Client: The target is a bacterial Cupin 2 conserved barrel domain-containing protein.

Target sequence: MVRLSPARGNREWLTLLLTGLCILALIWPGRAAADPVTTINGTTPPGVLQPLDDVTTMLDTITADGDRLLVVQGTRKAGTRAVIHVHAYGGYTCVLTGAITDYVEGQPPTVFPAGSCYYMPPDVPMTAVNLGTEDVRLIDNFTIPPGAAPMTVLEPGWGSPMPMP

Starting nanobody: EVQLLESGGGEVQPGGSLRLSCAASGFTISTSSLSWYRQAPGKQREWVSEITARGSAFYAESVKGRFTISRDNAKNTLYLQMSSLRAEDTAVYYCAKEDENNYYGEIGHWGQGTLVTVKP

The two are predicted to dock like this:
């Protein structure tokens, strides 16, 4: 019989270790590398995938130059992120409460607090993340051709979380 | 009415090439993001490639370097050039157009699909 009876608490520790190793194996890059655009700068952005709440069009008009001027407000819930996407014609977002951490391909993650705005470069994969504990209210601003959509989703297999009709 | 009509599917040997076409009508392809999806037997539909309205191309890792998405604005036609084809590329291939009226960029229209079979 093994004289390690006082070390039986180690079985609980070993069980947690094995569980931890299984979790690490599930996130191993070789298993997650299948795929669609799910990373920015080679890393999966933090946060739970969730669209903006309370999306409201504030302005949608055609300018004198024939561009669509689109202004949309919404709420990014604490701990959530957008899908990875592009804005073909760019845009900018102004943060009204909380802070957004902006993940843009080719740039380090950058924090934009309330009272600041960030640029969304044309055709560059990006996502906005709320890493804080409060909801973020924000305003998205676009000047785009008439009939163009403001964003194009690159995170495939994930459509709008809107319910099917 | 938006319509998307795929063609160019068929049987091919491993290592072979095919070019898929998607003839579009009811909209101008240069104003939309367009994509290719595929569905293998018994599997979920998966994204393959995207071309944005400005012409930037994005690819699933499994096809990067082997497939090329392109368009001809004069013909209002989207293409997928497939090369170095493998058995796992066997699927029905669909062309798709984003919904410009959905803020989240969901797919608004799908083609009927064209079958690509890579022989074992």
């Amino acid at each position: 019989m093994v004289r390690l009876s006082p070390a039986r608490g180690n079985r609980e520790w070993l069980t947690l270790l094995l569980t931890g190793l299984c979790i690490l194996a599930l996130i191993w890059p070789g298993r997650a590398a299948a795929d669609p655009v799910t990373t920015i700068n080679g890393t999966t952005p933090p946060g739970v995938l969730q669209p903006l709440d309370d999306v409201t069009t504030m302005l949608d008009t055609i300018t004198a130059d024939g561009d669509r001027l689109l202004v949309v407000q919404g709420t990014r819930k604490a701990g959530t992120r957008a899908v990875i996407h592009v804005h073909a014609y760019g845009g900018y977002t102004c943060v009204l409460t909380g802070a957004i951490t902006d993940y843009v391909e080719g740039q380090p993650p950058t924090v934009f607090p309330a009272g600041s705005c960030y640029y969304m470069p044309p055709d560059v994969p990006m996502t906005a993340v709320n890493l804080g504990t409060e909801d973020v209210r924000l305003i998205d601003n676009f000047t785009i051709p008439p009939g163009a959509a403001p964003m194009t989703v690159l995170e495939p297999g994930w459509g709008s979380p809107m319910p099917m009709p | 009415e938006v319509q998307l009509l795929e063609s160019g599917g068929g049987e091919v040997q491993p290592g072979g090439s095919l070019r898929l076409s998607c003839a579009a009508s009811g909209f101008t392809i240069s104003t939309s993001s367009l994509s290719w999806y595929r569905q293998a037997p018994g599997k979920q539909r998966e994204w393959v490639s995207e071309i944005t309205a400005r012409g930037s191309a994005f690819y699933a890792e499994s096809v990067k370097g082997r497939f090329t998405i392109s368009r001809d604005n004069a013909k209002n036609t989207l293409y997928l050039q497939m090369s170095s084809l493998r058995a796992e590329d066997t699927a029905v291939y669909y062309c798709a157009k984003e919904d410009e009226n959905n803020y989240y960029g969901e797919i608004g229209h799908w083609g009927q699909g064209t079958l690509v079979t890579v022989k074992p």

Consultant: The structures and binding changes are all computational predictions, not measurements.

Client: The first step is R54→F, in the binder's CDR2. What happens?

Consultant: Computed binding goes down sharply. Arginine lies against the target's A88 and Y89, whereas the phenylalanine variant cannot be placed reliably. A rigid ring may be a poor substitute for a flexible, charged chain here. The starting design remains the template, the best so far.

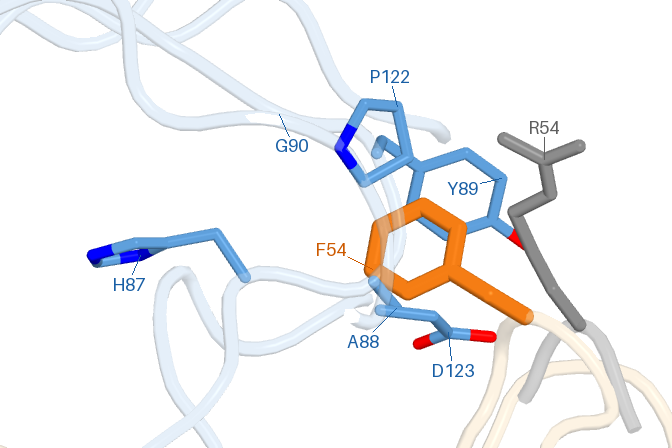
R54→F overlaid on the earlier pose near target A88, Y89 and D123, with the old side chain gray, the new one orange and target residues blue. Here and below, any dashes link polar atoms that lie close in one sampled model; the description keeps to bonds found in a majority of the models.

Client: What about T31→I, in CDR1?

Consultant: Predicted binding is improved. Threonine only grazes the target's G147 and A148, while isoleucine settles against G147. Glycine leaves its backbone exposed, which may suit a larger nonpolar neighbor, though the binder also shifts. I31 joins the template.

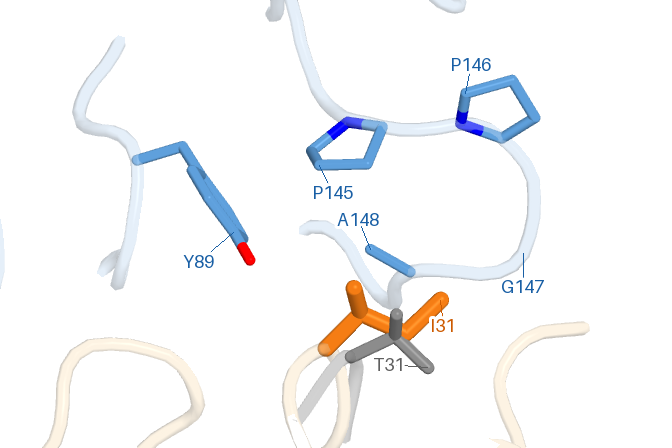
T31→I in the new pose, beside target G147 and A148.

Client: And I31→V at that same position?

Consultant: Predicted binding is essentially unchanged. The pose moves, and isoleucine's contact with target G147 gives way to glancing contacts with Y89, P146, G147 and A148. Either branched nonpolar residue seems acceptable, and the template keeps I31.

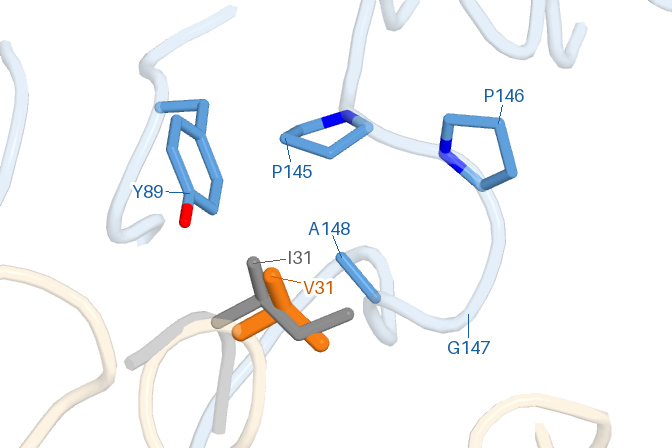
I31→V near target Y89 and the P145 to A148 loop.

Client: How does T52→N in CDR2 fare?

Consultant: It greatly reduces predicted binding. Threonine sits against the target's D123 and hydrogen-bonds to it; with asparagine, no dependable arrangement emerges. Asparagine can also donate hydrogen bonds, so threonine's shape and reach probably matter. T52 stays.

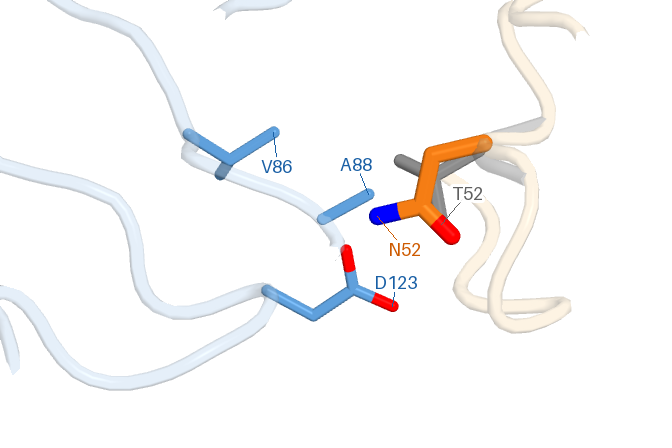
T52→N overlaid on the earlier pose near target V86, A88 and D123.

Client: What does Y104→F do in CDR3?

Consultant: Computed binding goes up. Tyrosine contacts the target's P51, V55 and W158 and hydrogen-bonds to the L52 backbone. Phenylalanine keeps only P51 and V55, but the pose adjusts and the binder's Y103 also reaches V55. This largely nonpolar patch may prefer a plain ring at 104. The template takes F104.

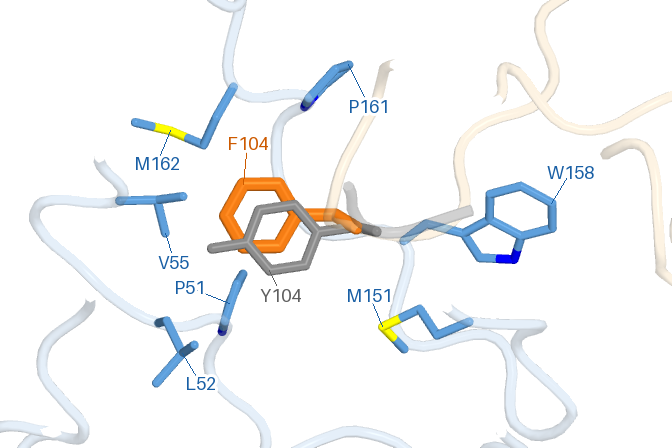
Y104→F among target P51, L52, V55 and W158.

Client: And the nearby replacement E100→Y?

Consultant: Predicted binding is much reduced. Glutamate runs along the target's G147, A148 and A149, its backbone hydrogen-bonded to target R68. The tyrosine variant has no trustworthy placement. The ring's bulk or the loss of negative charge near R68 could be responsible. E100 is retained.

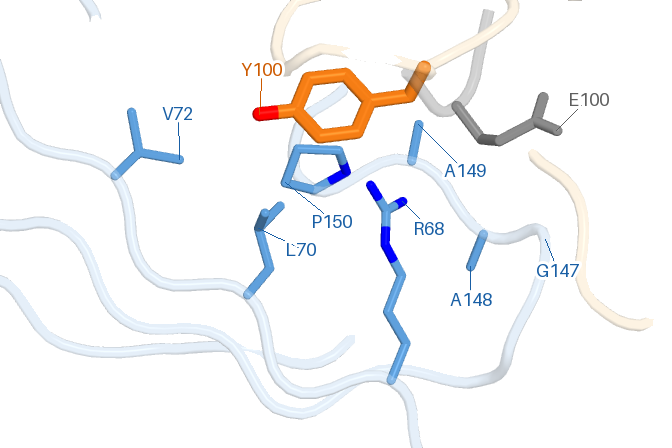
E100→Y overlaid on the earlier pose near target R68 and G147 to A149.

Client: Back in CDR2, what comes of S56→N?

Consultant: Computed binding goes down. Both residues touch and hydrogen-bond to the target's D123, and the binder's E106 gains contact with target G159, so the contacts do not explain the decline. The template keeps serine.

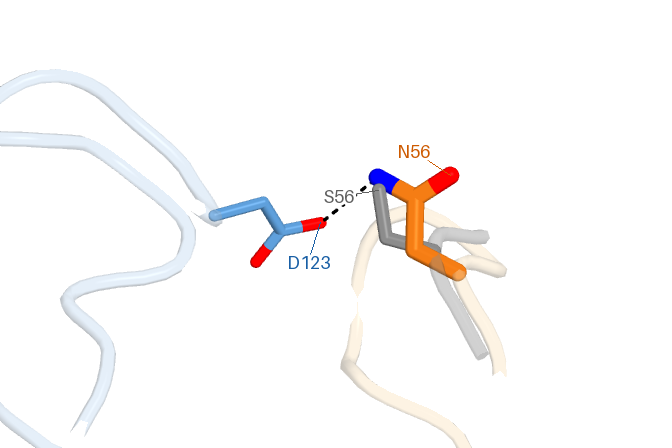
S56→N beside target D123.

Client: What about F58→Y in the same loop?

Consultant: This step improves predicted binding. Phenylalanine rests on the target's V86, P125 and L154; tyrosine, in a shifted pose, meets V37 and L154. Meanwhile, binder T52 and S56 fit less closely against target D123, as does binder E100 against target A148. The hydroxyl shows no hydrogen bond, so the benefit may come from how the ring is reseated. Y58 is carried forward.

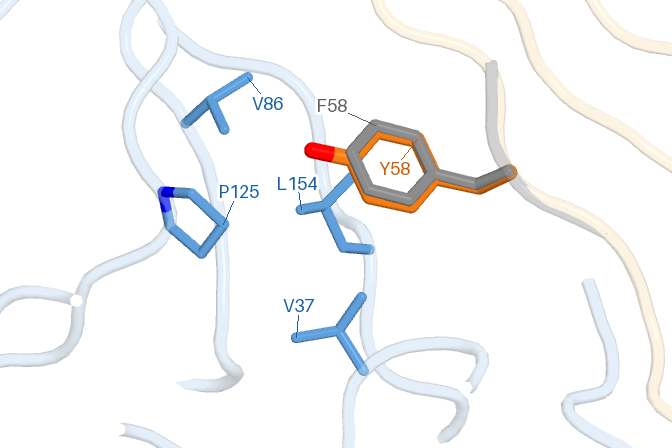
F58→Y in the new pose, among target V37, V86, P125 and L154.

Client: How does R54→F behave on this template?

Consultant: Computed binding again drops steeply. Here arginine contacts the target's A88, Y89 and D123 and hydrogen-bonds to the A88 backbone. Phenylalanine leaves the binder's position uncertain. Its side chain can neither donate that bond nor complement the charge of D123, which plausibly matters. R54 stays.

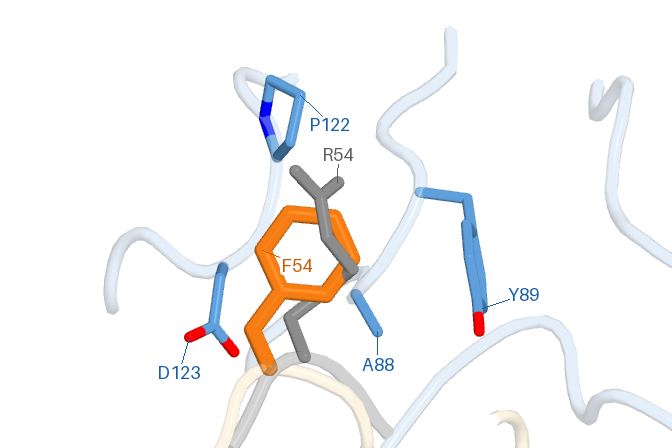
R54→F near target A88, Y89, P122 and D123.

Client: What follows from D99→V in CDR3?

Consultant: A large reduction in predicted binding. Either residue merely brushes the target's A149, but binder I31 loses its contact with target G147, and the hydrogen bonds from binder E98 to target T152 and from the binder's E100 backbone to target R68 disappear. Aspartate may support the loop's shape, and it remains in the template.

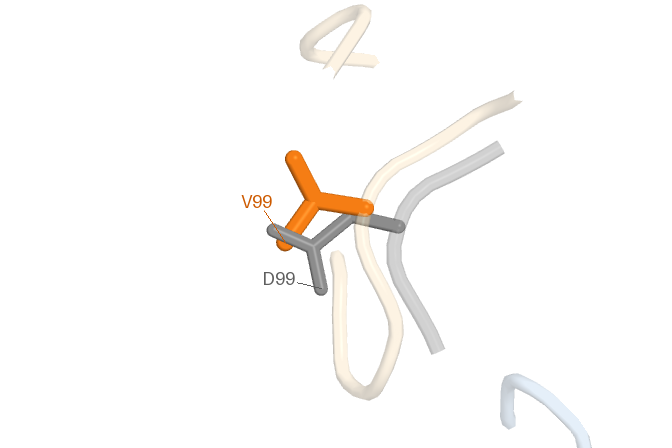
D99→V, with no target residue near enough to be drawn.

Client: And Y58→R in CDR2?

Consultant: Computed binding goes far down. Arginine keeps contact with the target's L154 and hydrogen-bonds to the V153 and L154 backbone, but gives up V37. Binder T52 also loses its bond to target D123, and binder R54 its contact with target Y89. The new bonds apparently cannot compensate, so Y58 stays.

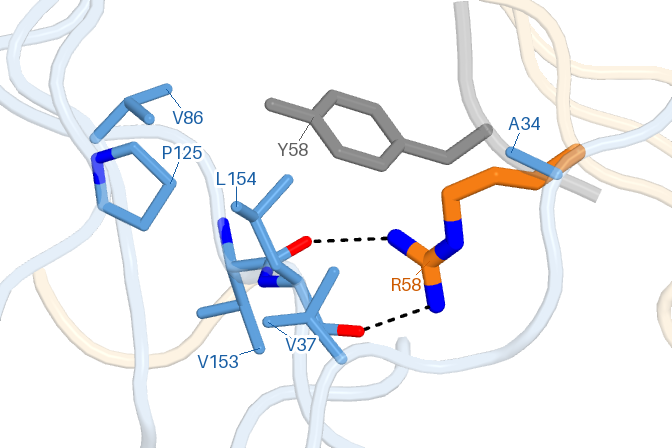
Y58→R near target V37, V153 and L154.

Client: What if the replacement is Y58→M?

Consultant: Predicted binding is strongly reduced here too. Methionine holds target L154 but not V37, and the pose shifts. Binder Y103 gains target M151, but the binder's I31, T52 and A53 lose, respectively, the P145 contact, the D123 hydrogen bond and the Y89 contact. Being nonpolar seems insufficient: an aromatic ring may help position CDR2. The template keeps tyrosine.

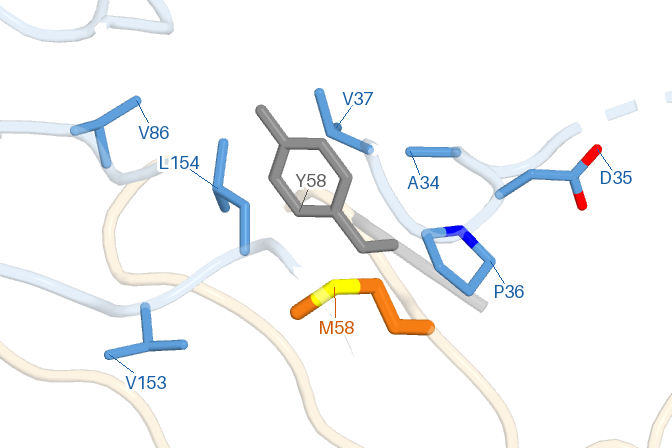
Y58→M near target V37, V86 and L154.

Client: What is the effect of E106→G in CDR3?

Consultant: Computed binding goes up. Glutamate hardly reaches the target's G159, and glycine only skims V153. Elsewhere, binder F104 gains contact with target L52, while the binder's E100 backbone loses its bond to target R68. Removing a little-used charged side chain may let the loop settle differently. G106 enters the template.

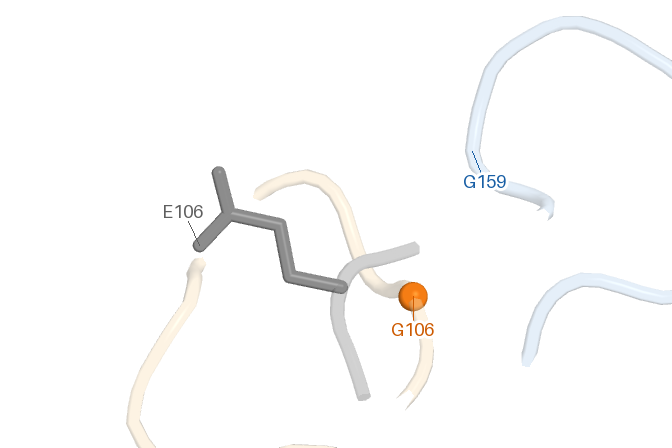
E106→G near target G159.

Client: How about E98→R in that loop?

Consultant: Predicted binding is severely reduced. Glutamate lies against the target's A149 and hydrogen-bonds to T152, whereas arginine yields no reliable complex. A longer, oppositely charged side chain probably cannot serve as the same hydrogen-bond acceptor. E98 is kept.

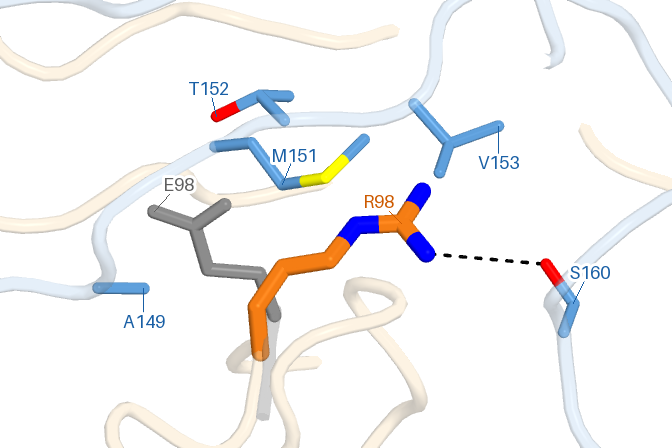
E98→R near target A149, M151 and T152.

Client: And E98→Q?

Consultant: Computed binding goes down. Glutamine preserves the contact with target A149 and the bond to T152, and adds a bond to the M151 backbone; binder S33 also gains one to T152. These contacts do not account for the loss, though both replacements at 98 are consistent with a preference for negative charge. The template retains glutamate.

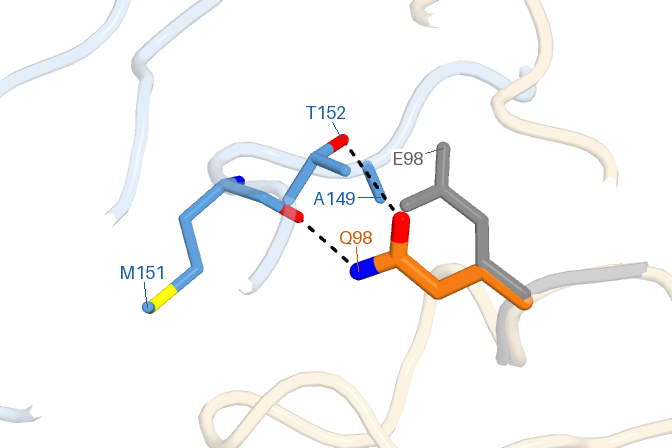
E98→Q in the new pose, beside target A149, M151 and T152.

Client: Which design comes out best overall?

Consultant: The one carrying T31→I, F58→Y, Y104→F and E106→G. Its predicted binding is greatly improved over the start, and its interface is modelled with confidence.

Its sequence: EVQLLESGGGEVQPGGSLRLSCAASGFTISISSLSWYRQAPGKQREWVSEITARGSAYYAESVKGRFTISRDNAKNTLYLQMSSLRAEDTAVYYCAKEDENNYFGGIGHWGQGTLVTVKP

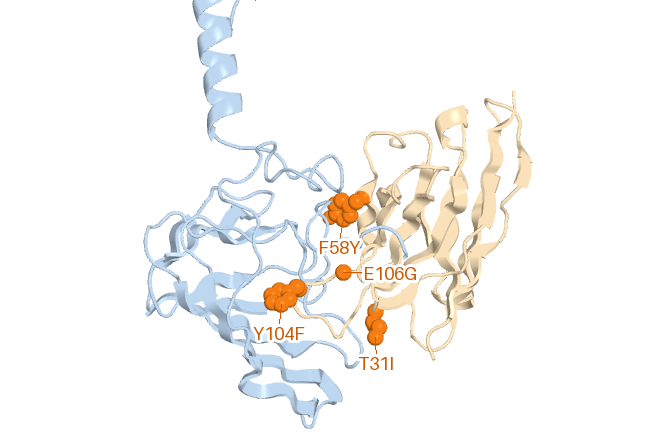
The whole final complex, with the target pale blue, the binder pale orange and side chains that differ from the start as orange spheres.

Client: So what does this target want from a binder?

Consultant: The predictions favor aromatic rings on its nonpolar patches. In the best design, binder Y58 covers target P36, V37, P125 and L154, and binder F104 meets target P51, L52, V55 and W158. Binder Y103, never varied, contacts target V55, V72, F142 and P150 and hydrogen-bonds to D140.

They also favor particular polar partners: the binder's small T52 and S56 hydroxyls at target D123, its R54 at the target's A88 backbone, and its acidic E98 at target T152. Around these, the binder does best with a branched nonpolar residue at 31, glycine at 106, and D99 and E100 left in place.

They disfavor phenylalanine at 54, tyrosine at 100, flexible chains at 58, asparagine at 52 or 56, valine at 99, and neutralizing or reversing the charge at 98. Extra hydrogen bonds alone do not ensure better predicted binding, and residues that scarcely meet the target can still matter.